# Shaping a minibinder against a rubrerythrin domain protein

A phenylalanine juts from a helix near the end of the target chain, directly beside a tryptophan. It marks the site examined here, on a rubrerythrin diiron-binding domain-containing protein from Syntrophobacteraceae. All structures and binding outcomes below are computed, not measured.

Target sequence: MASAGEALADLFCKALEVKEKKAKLYEEAMASCSDAVGRETFRILFEAEKAHEKALFEMQEALKAGQDWADVCRYVPPEEDLFARLAQRVSVEKDKLPEACTDEIRALETGVQLEEASIRLFEEKARETTDPSQKAFLDRLSSEEREHRRLLQDLKFYYTDPQGWFMEKSRARLDGAGAVT

Starting binder, 74 residues: MSKKIDYLNMSLDELLKEFEKELKKSKISKEKKKEFLEQMKEFIEIAKEVEGNPTKLLFAKFIMRFFFRWVISQ

Predicted starting complex, target first:
């Protein structure tokens, strides 16, 4: 029980650190990206990271105040599919696509690496915990992070080989996953 | 742009017609135009199989928009 409190504090500290790095990456990429699709992708990911930070901080503070873990786990993932949200945000305005640039590809690659680090952290902790509520929370976070990784990998594919990307979408069926990897 | 393309409210066939129209205006080689048009038509056949699902239809139109914009930029 005492070691559970220490493990939880360590998890929150590591989780918040990773979320802060991702938020900074996506904020900087959003500000420098000239492409509307890339910019809105990074904005969606930035907003998700800020919502995660807020949820993690609020839960950390409630647990420090003596509330039970089961009572404080309030995070609810967005209902909409991530690609559907992106499609809707960019459907309002038409604009010609600027050429893909190296900065966008590097931001996508860095983003994938940070998402993979987050996934490893949350999945490892989910396997270690004996608390069902903690496991459920970590599984929800890692599942959402896996969707973020898929979006980043899919956009990297599009920017590097748009025709191949389109052919792969045709072959993969429209099953709602959206990612290529 | 004086006209906005409203992908959400346009049918897949209407979007194909717009793609053909913009492709004809482009300076893309005749071979590439044929290739791109065939790829879009193949995709639309798949999209029509799922058009009764609003989420999948939105996703299909998003994919078409990406490809459409890339082709026009060639």

Each candidate is made from the running best, initially the starting binder, and compared with it. Mutations are always in the binder.

## Phe43Tyr and Phe67Val

Is this candidate predicted to be a stronger binder?

No, a far weaker one. Binder Phe43, in helix 3, lies against target Phe166, Ser170 and Leu174, while Phe67, in helix 4, meets target Gln163 and Phe166. The candidate has no reliable bound arrangement. Adding a hydroxyl to one ring or removing the other may spoil the packing around Phe166.

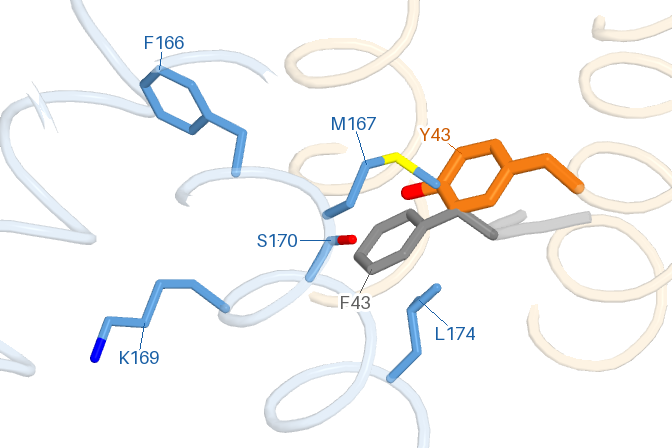
Phe43Tyr, with the old side chain gray, the new one orange and target residues, including Phe166, Ser170 and Leu174, blue. The close-ups each come from a single predicted structure, whose polar contacts are dashed; the text goes by what most predictions agree on, which may be fewer bonds.

## Glu35Gln and Phe59Leu

Does this candidate lose predicted affinity for the target?

Yes, a great deal. Binder Glu35, in helix 3, hydrogen-bonds to target Gln163, and Phe59, in helix 4, touches target Leu174. The mutations remove a charge and a ring, but the resulting complex is too uncertain to show which matters.

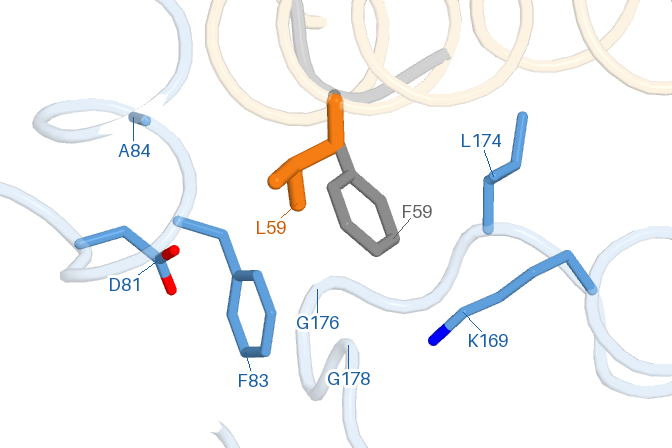
Phe59Leu, overlaid on the earlier pose, near target Phe83, Lys169 and Leu174.

## Phe66Leu

Would Phe66Leu tighten or loosen the modelled grip on the target?

Tighten it greatly. Like phenylalanine, leucine at this helix 4 position nestles against target Val37, Tyr158 and Trp165, and the backbone hydrogen bond to Tyr158 persists. Binder Arg69 gains its own hydrogen bond to Tyr158, suggesting that the smaller side chain lets the helix seat better. This candidate becomes the running best.

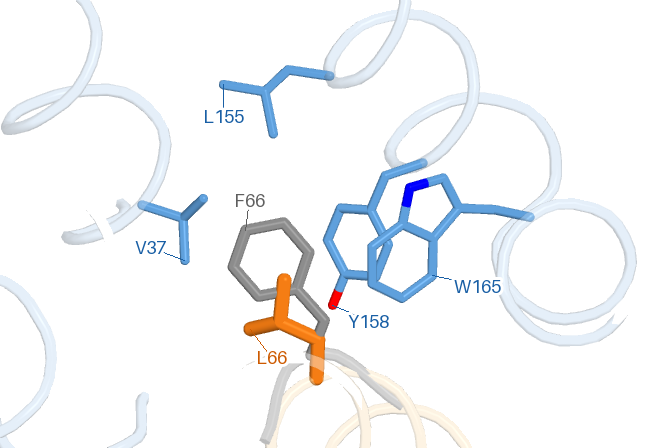
Phe66Leu among target Val37, Leu155, Tyr158 and Trp165.

## Met40Gln and Leu66Tyr

Can this pair be expected to benefit engagement of the target?

No, it is predicted to be highly detrimental. Binder Met40, in helix 3, only grazes target Phe166, whereas Leu66 sits among target Val37, Tyr158 and Trp165. A bulky, polar-tipped tyrosine may fit poorly there, although no dependable complex emerges and Met40Gln could contribute.

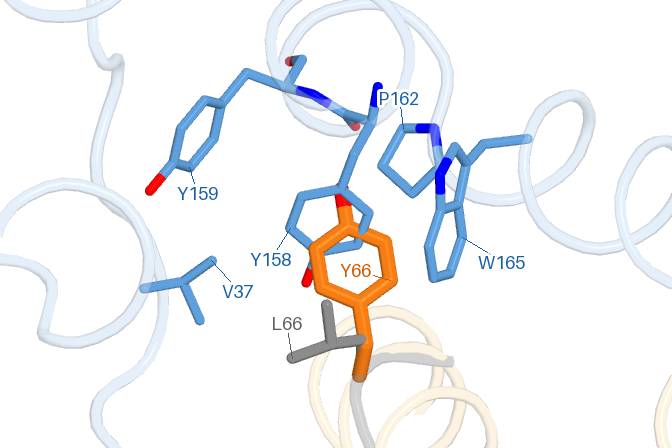
Leu66Tyr, overlaid on the earlier pose, near target Val37, Tyr158 and Trp165.

## Phe36Val and Phe59Ile

Does this candidate weaken or strengthen the predicted association?

It weakens it sharply. In the running best, Phe36 of helix 3 rests on target Gln163, and Phe59 now meets target Phe83 and Ala177. Shorter, branched side chains may not reach those surfaces, but the candidate cannot be placed well enough to tell.

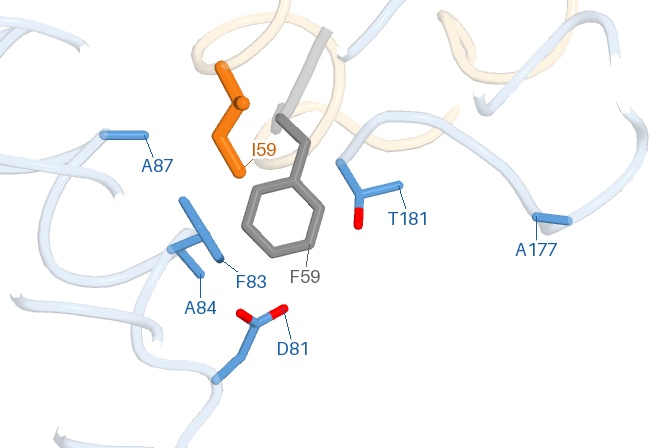
Phe59Ile near target Phe83, Ala84 and Ala177.

## Arg69Glu

What does Arg69Glu do to computed binding?

It impairs it severely. Binder Arg69, in helix 4, forms a salt bridge with target Asp35, hydrogen-bonds to target Tyr158 and the Lys96 backbone, and touches Pro98. With glutamate, the binder finds no convincing position. The reversed charge probably repels Asp35, and glutamate cannot donate arginine's hydrogen bonds.

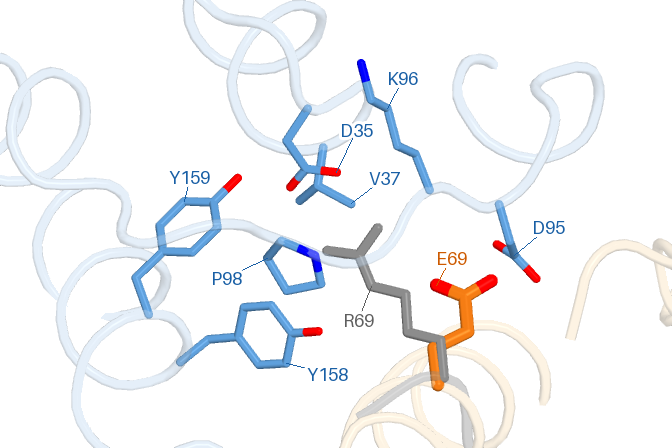
Arg69Glu, overlaid on the earlier pose, near target Asp35, Lys96 and Tyr158.

## Val50Trp and Ile63Ser

Is this candidate a stronger binder in the prediction?

Yes, stronger. Binder position 50, in helix 3, stays peripheral, brushing target Arg173 instead of Leu174. In helix 4, Ile63 contacts target Trp165, Phe166 and Lys169, while serine keeps only Trp165.

Elsewhere, binder Tyr7, Met40 and Leu58 gain packing with target Val92, Phe166 and Ala84 respectively, as other contacts lapse, including binder Phe43 with target Leu174. The smaller serine may let the interface resettle, though this pair does not separate the effects. Both mutations enter the running best.

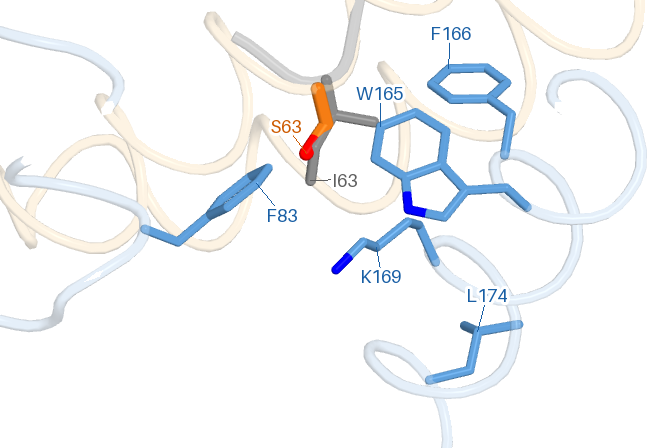
Ile63Ser beside target Trp165, Phe166 and Lys169.

## Phe67Thr

Does the Phe67Thr candidate lose modelled affinity?

Yes, heavily. Binder Phe67 covers target Gln163 and Phe166, and with small, polar threonine no trustworthy complex forms. The large hydrophobic ring appears to be needed, which also fits the earlier pair containing Phe67Val.

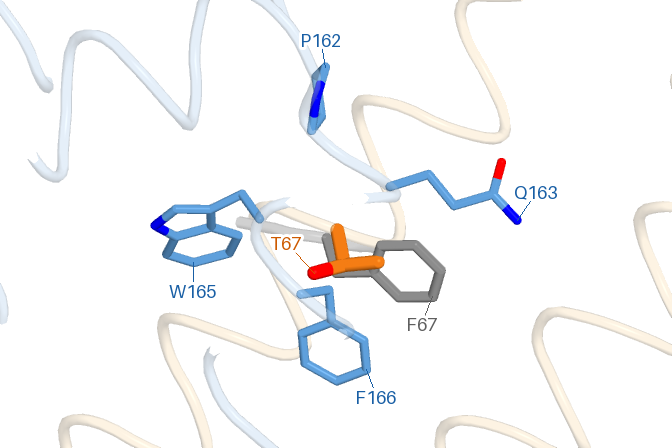
Phe67Thr, overlaid on the earlier pose, near target Gln163, Trp165 and Phe166.

## Phe62Met

Would Phe62Met tighten or loosen the predicted grip?

Loosen it considerably. Binder Phe62, in helix 4, spans target Phe83, Leu86, Ala87 and Val90, but methionine reaches only Ala87 and Val90. Binder Arg69 also loses its hydrogen bond to target Tyr158, and new contacts around target Val90 and Ser91 do not compensate. A flexible chain seems a poor substitute for the broad ring.

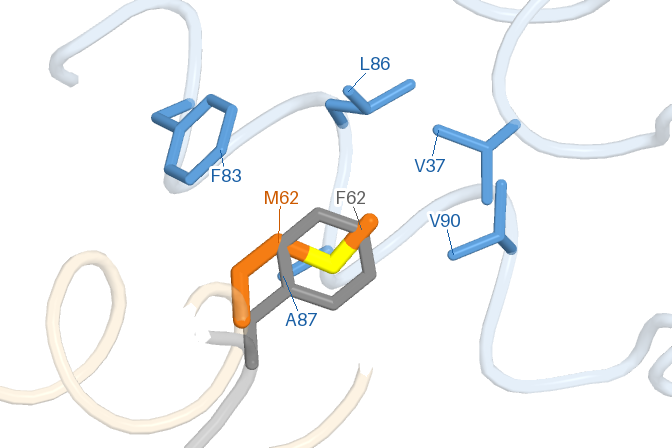
Phe62Met near target Phe83, Leu86, Ala87 and Val90.

## Phe43Met and Phe59Leu

Can these mutations be regarded as beneficial for modelled engagement?

No, they are very detrimental. Binder Phe43 now lies along target Phe166, Lys169 and Ser170, with Phe59 against target Phe83 and Lys169. Both replacements remain hydrophobic, yet the binder's placement becomes uncertain, so shape probably matters at one or both positions.

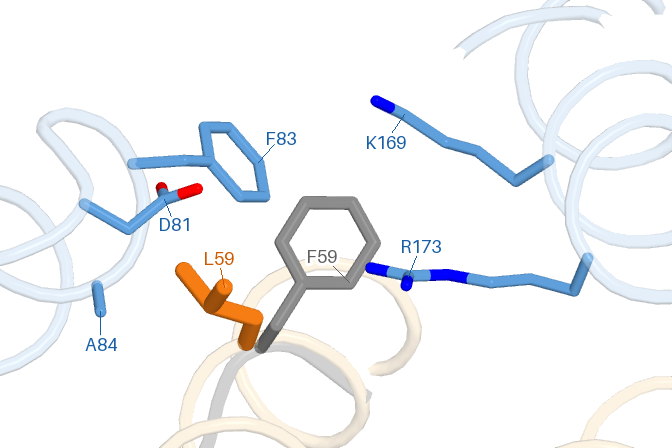
Phe59Leu, overlaid on the earlier pose, near target Phe83, Lys169 and Arg173.

## Tyr7Ala and Ile46Val

Does this pair weaken or strengthen the computed association?

It weakens it greatly. Binder Tyr7, in helix 1, leans on target Val92, whereas alanine makes no lasting contact. In helix 3, Ile46 touches target Ser170, Arg173 and Leu174, but valine retains only Arg173. Either loss of packing could be responsible, despite binder Lys56 newly reaching target Val180.

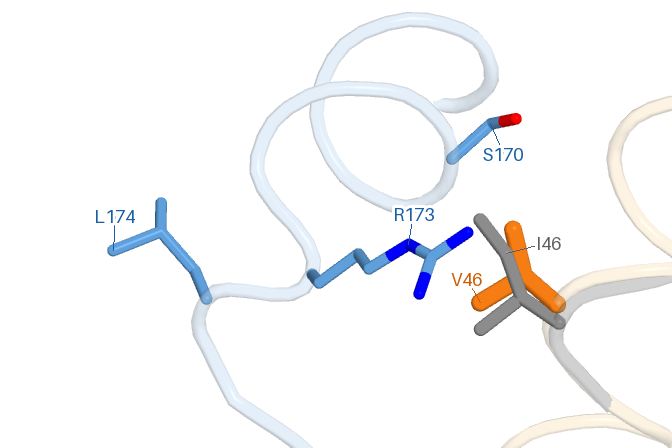
Ile46Val beside target Ser170, Arg173 and Leu174.

## Phe59Trp and Arg69Leu

What do these mutations do to predicted binding?

They impair it badly. Tryptophan preserves the contacts of binder position 59 with target Phe83 and Lys169. Leu69 touches target Val92 and Asp95 but gives up the salt bridge to target Asp35 and the hydrogen bond to Tyr158. Binder Arg65 also loses its salt bridge to target Asp95. These polar losses are the likelier cause, though tryptophan may contribute.

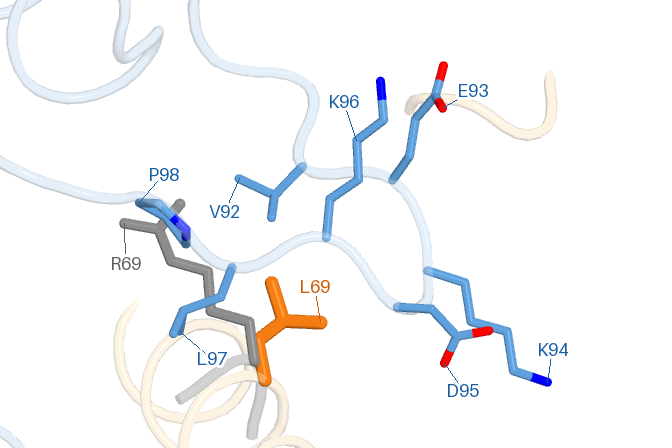
Arg69Leu by the target loop containing Val92, Asp95 and Leu97.

## Glu35Leu and Phe43His

Is this candidate expected to bind more strongly?

No, far more weakly. Binder Leu35 cannot keep glutamate's hydrogen bond to target Gln163, and neighbouring Phe36 loses contact with Gln163 too. Binder His43 still meets target Phe166 and hydrogen-bonds to Ser170, but leaves Lys169. Either the lost hold on Gln163 or the smaller, more polar ring could explain the drop.

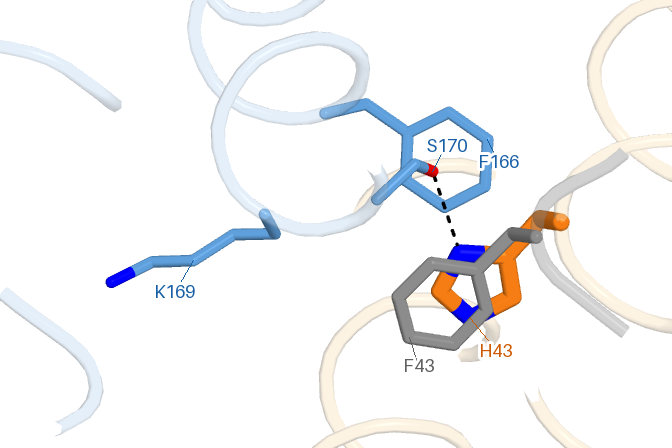
Phe43His beside target Phe166, Lys169 and Ser170.

## Trp50Val and Phe59Glu

Does this candidate lose computed affinity?

No, it gains affinity. Binder Trp50 only skims target Arg173, and the restored valine has no steady partner. Glu59 keeps phenylalanine's contact with target Phe83 and exchanges Lys169 for Ala84. It also approaches the like-charged target Asp81, so the contacts do not explain the gain. Position 59 evidently can do without a ring here. Both mutations pass into the running best.

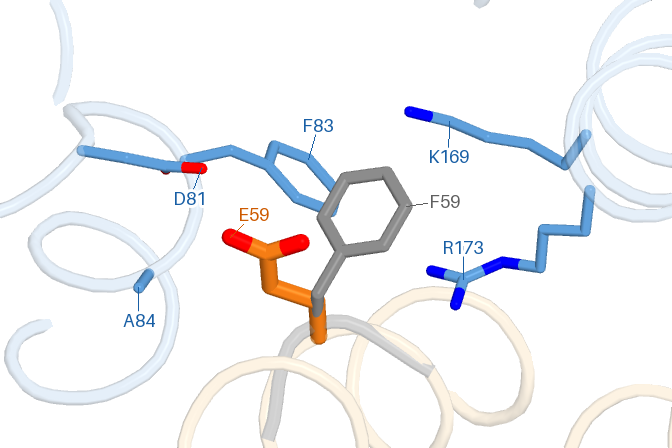
Phe59Glu near target Asp81, Phe83, Ala84 and Lys169.

## Met40Leu and Ser73Glu

Would this pair tighten or loosen the modelled grip?

Probably neither. Binder Leu40 sits against target Phe166 as methionine does. In helix 4, Glu73 forfeits serine's hydrogen bond to the target Leu97 backbone and merely brushes Lys96. Binder Met64 gains contact with target Phe166 while Phe36 loses target Gln163, so the changes may cancel. Neither mutation is kept.

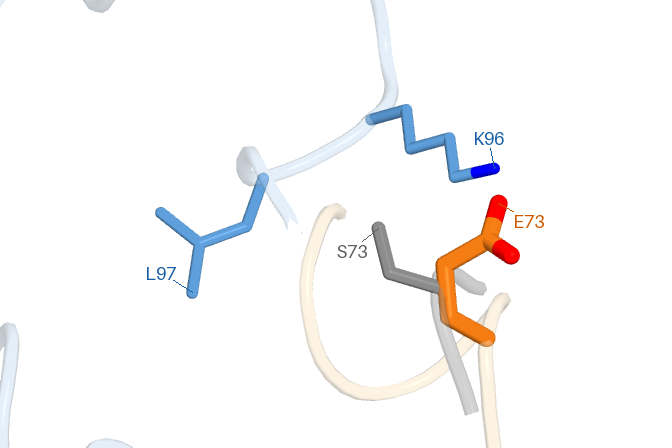
Ser73Glu beside target Lys96 and Leu97.

## Lys4Val and Leu66Ile

Can this pair be considered beneficial for predicted engagement?

No, it is strongly detrimental. Binder Lys4, in helix 1, hydrogen-bonds to the target Gln88 backbone and touches Val90, whereas valine meets target Lys94. Ile66 still contacts target Tyr158 and Trp165 but loses the backbone hydrogen bond to Tyr158. The whole binder shifts, with its Glu42 forming a salt bridge to target Arg171. Isoleucine's branching near the backbone, or the missing lysine, may unseat it.

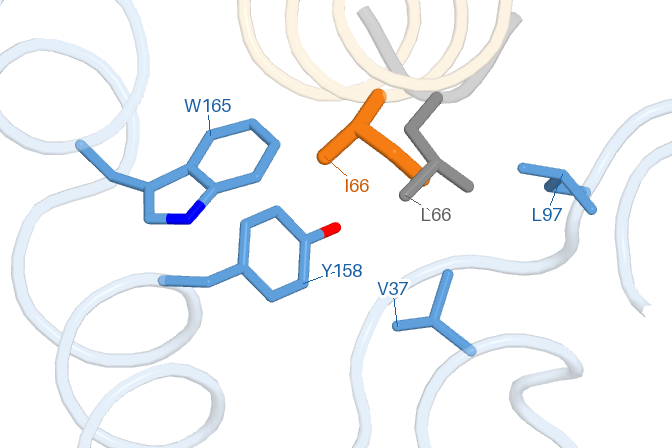
Leu66Ile among target Val37, Leu97, Tyr158 and Trp165.

## Which design ranks highest?

The overall best carries Phe59Glu, Ile63Ser and Phe66Leu, with position 50 back at valine. It is predicted to bind far better than the start, through a confidently modelled interface.

Its sequence: MSKKIDYLNMSLDELLKEFEKELKKSKISKEKKKEFLEQMKEFIEIAKEVEGNPTKLLEAKFSMRLFFRWVISQ

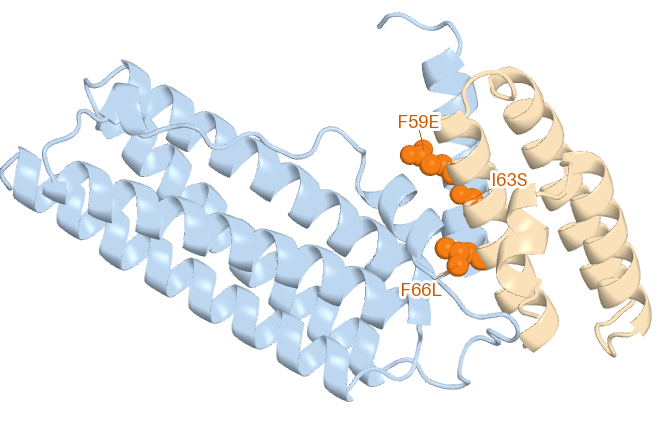
The final complex, with the target pale blue, the binder pale orange and side chains differing from the start as orange spheres.

## What does this target want from a binder?

The predictions favor an interface carried by binder helices 3 and 4. The clearest preferences, from single mutations, are phenylalanine at 62 across target Phe83 to Val90, phenylalanine at 67 against target Phe166, leucine at 66 beside target Tyr158 and Trp165, and positively charged arginine at 69 facing target Asp35.

Paired mutations give softer support for keeping binder Phe36, Phe43 and Ile46 as hydrophobic packing along the Phe166 helix, and Glu35 as a hydrogen-bond partner for target Gln163. A small serine at binder position 63 and glutamate at 59 also appear suitable.

The predictions argue against giving up the rings at 62 and 67 or the positive charge at 69 and, less certainly, against tyrosine or isoleucine at 66. At the central packing positions, they favor a matching shape over hydrophobicity alone.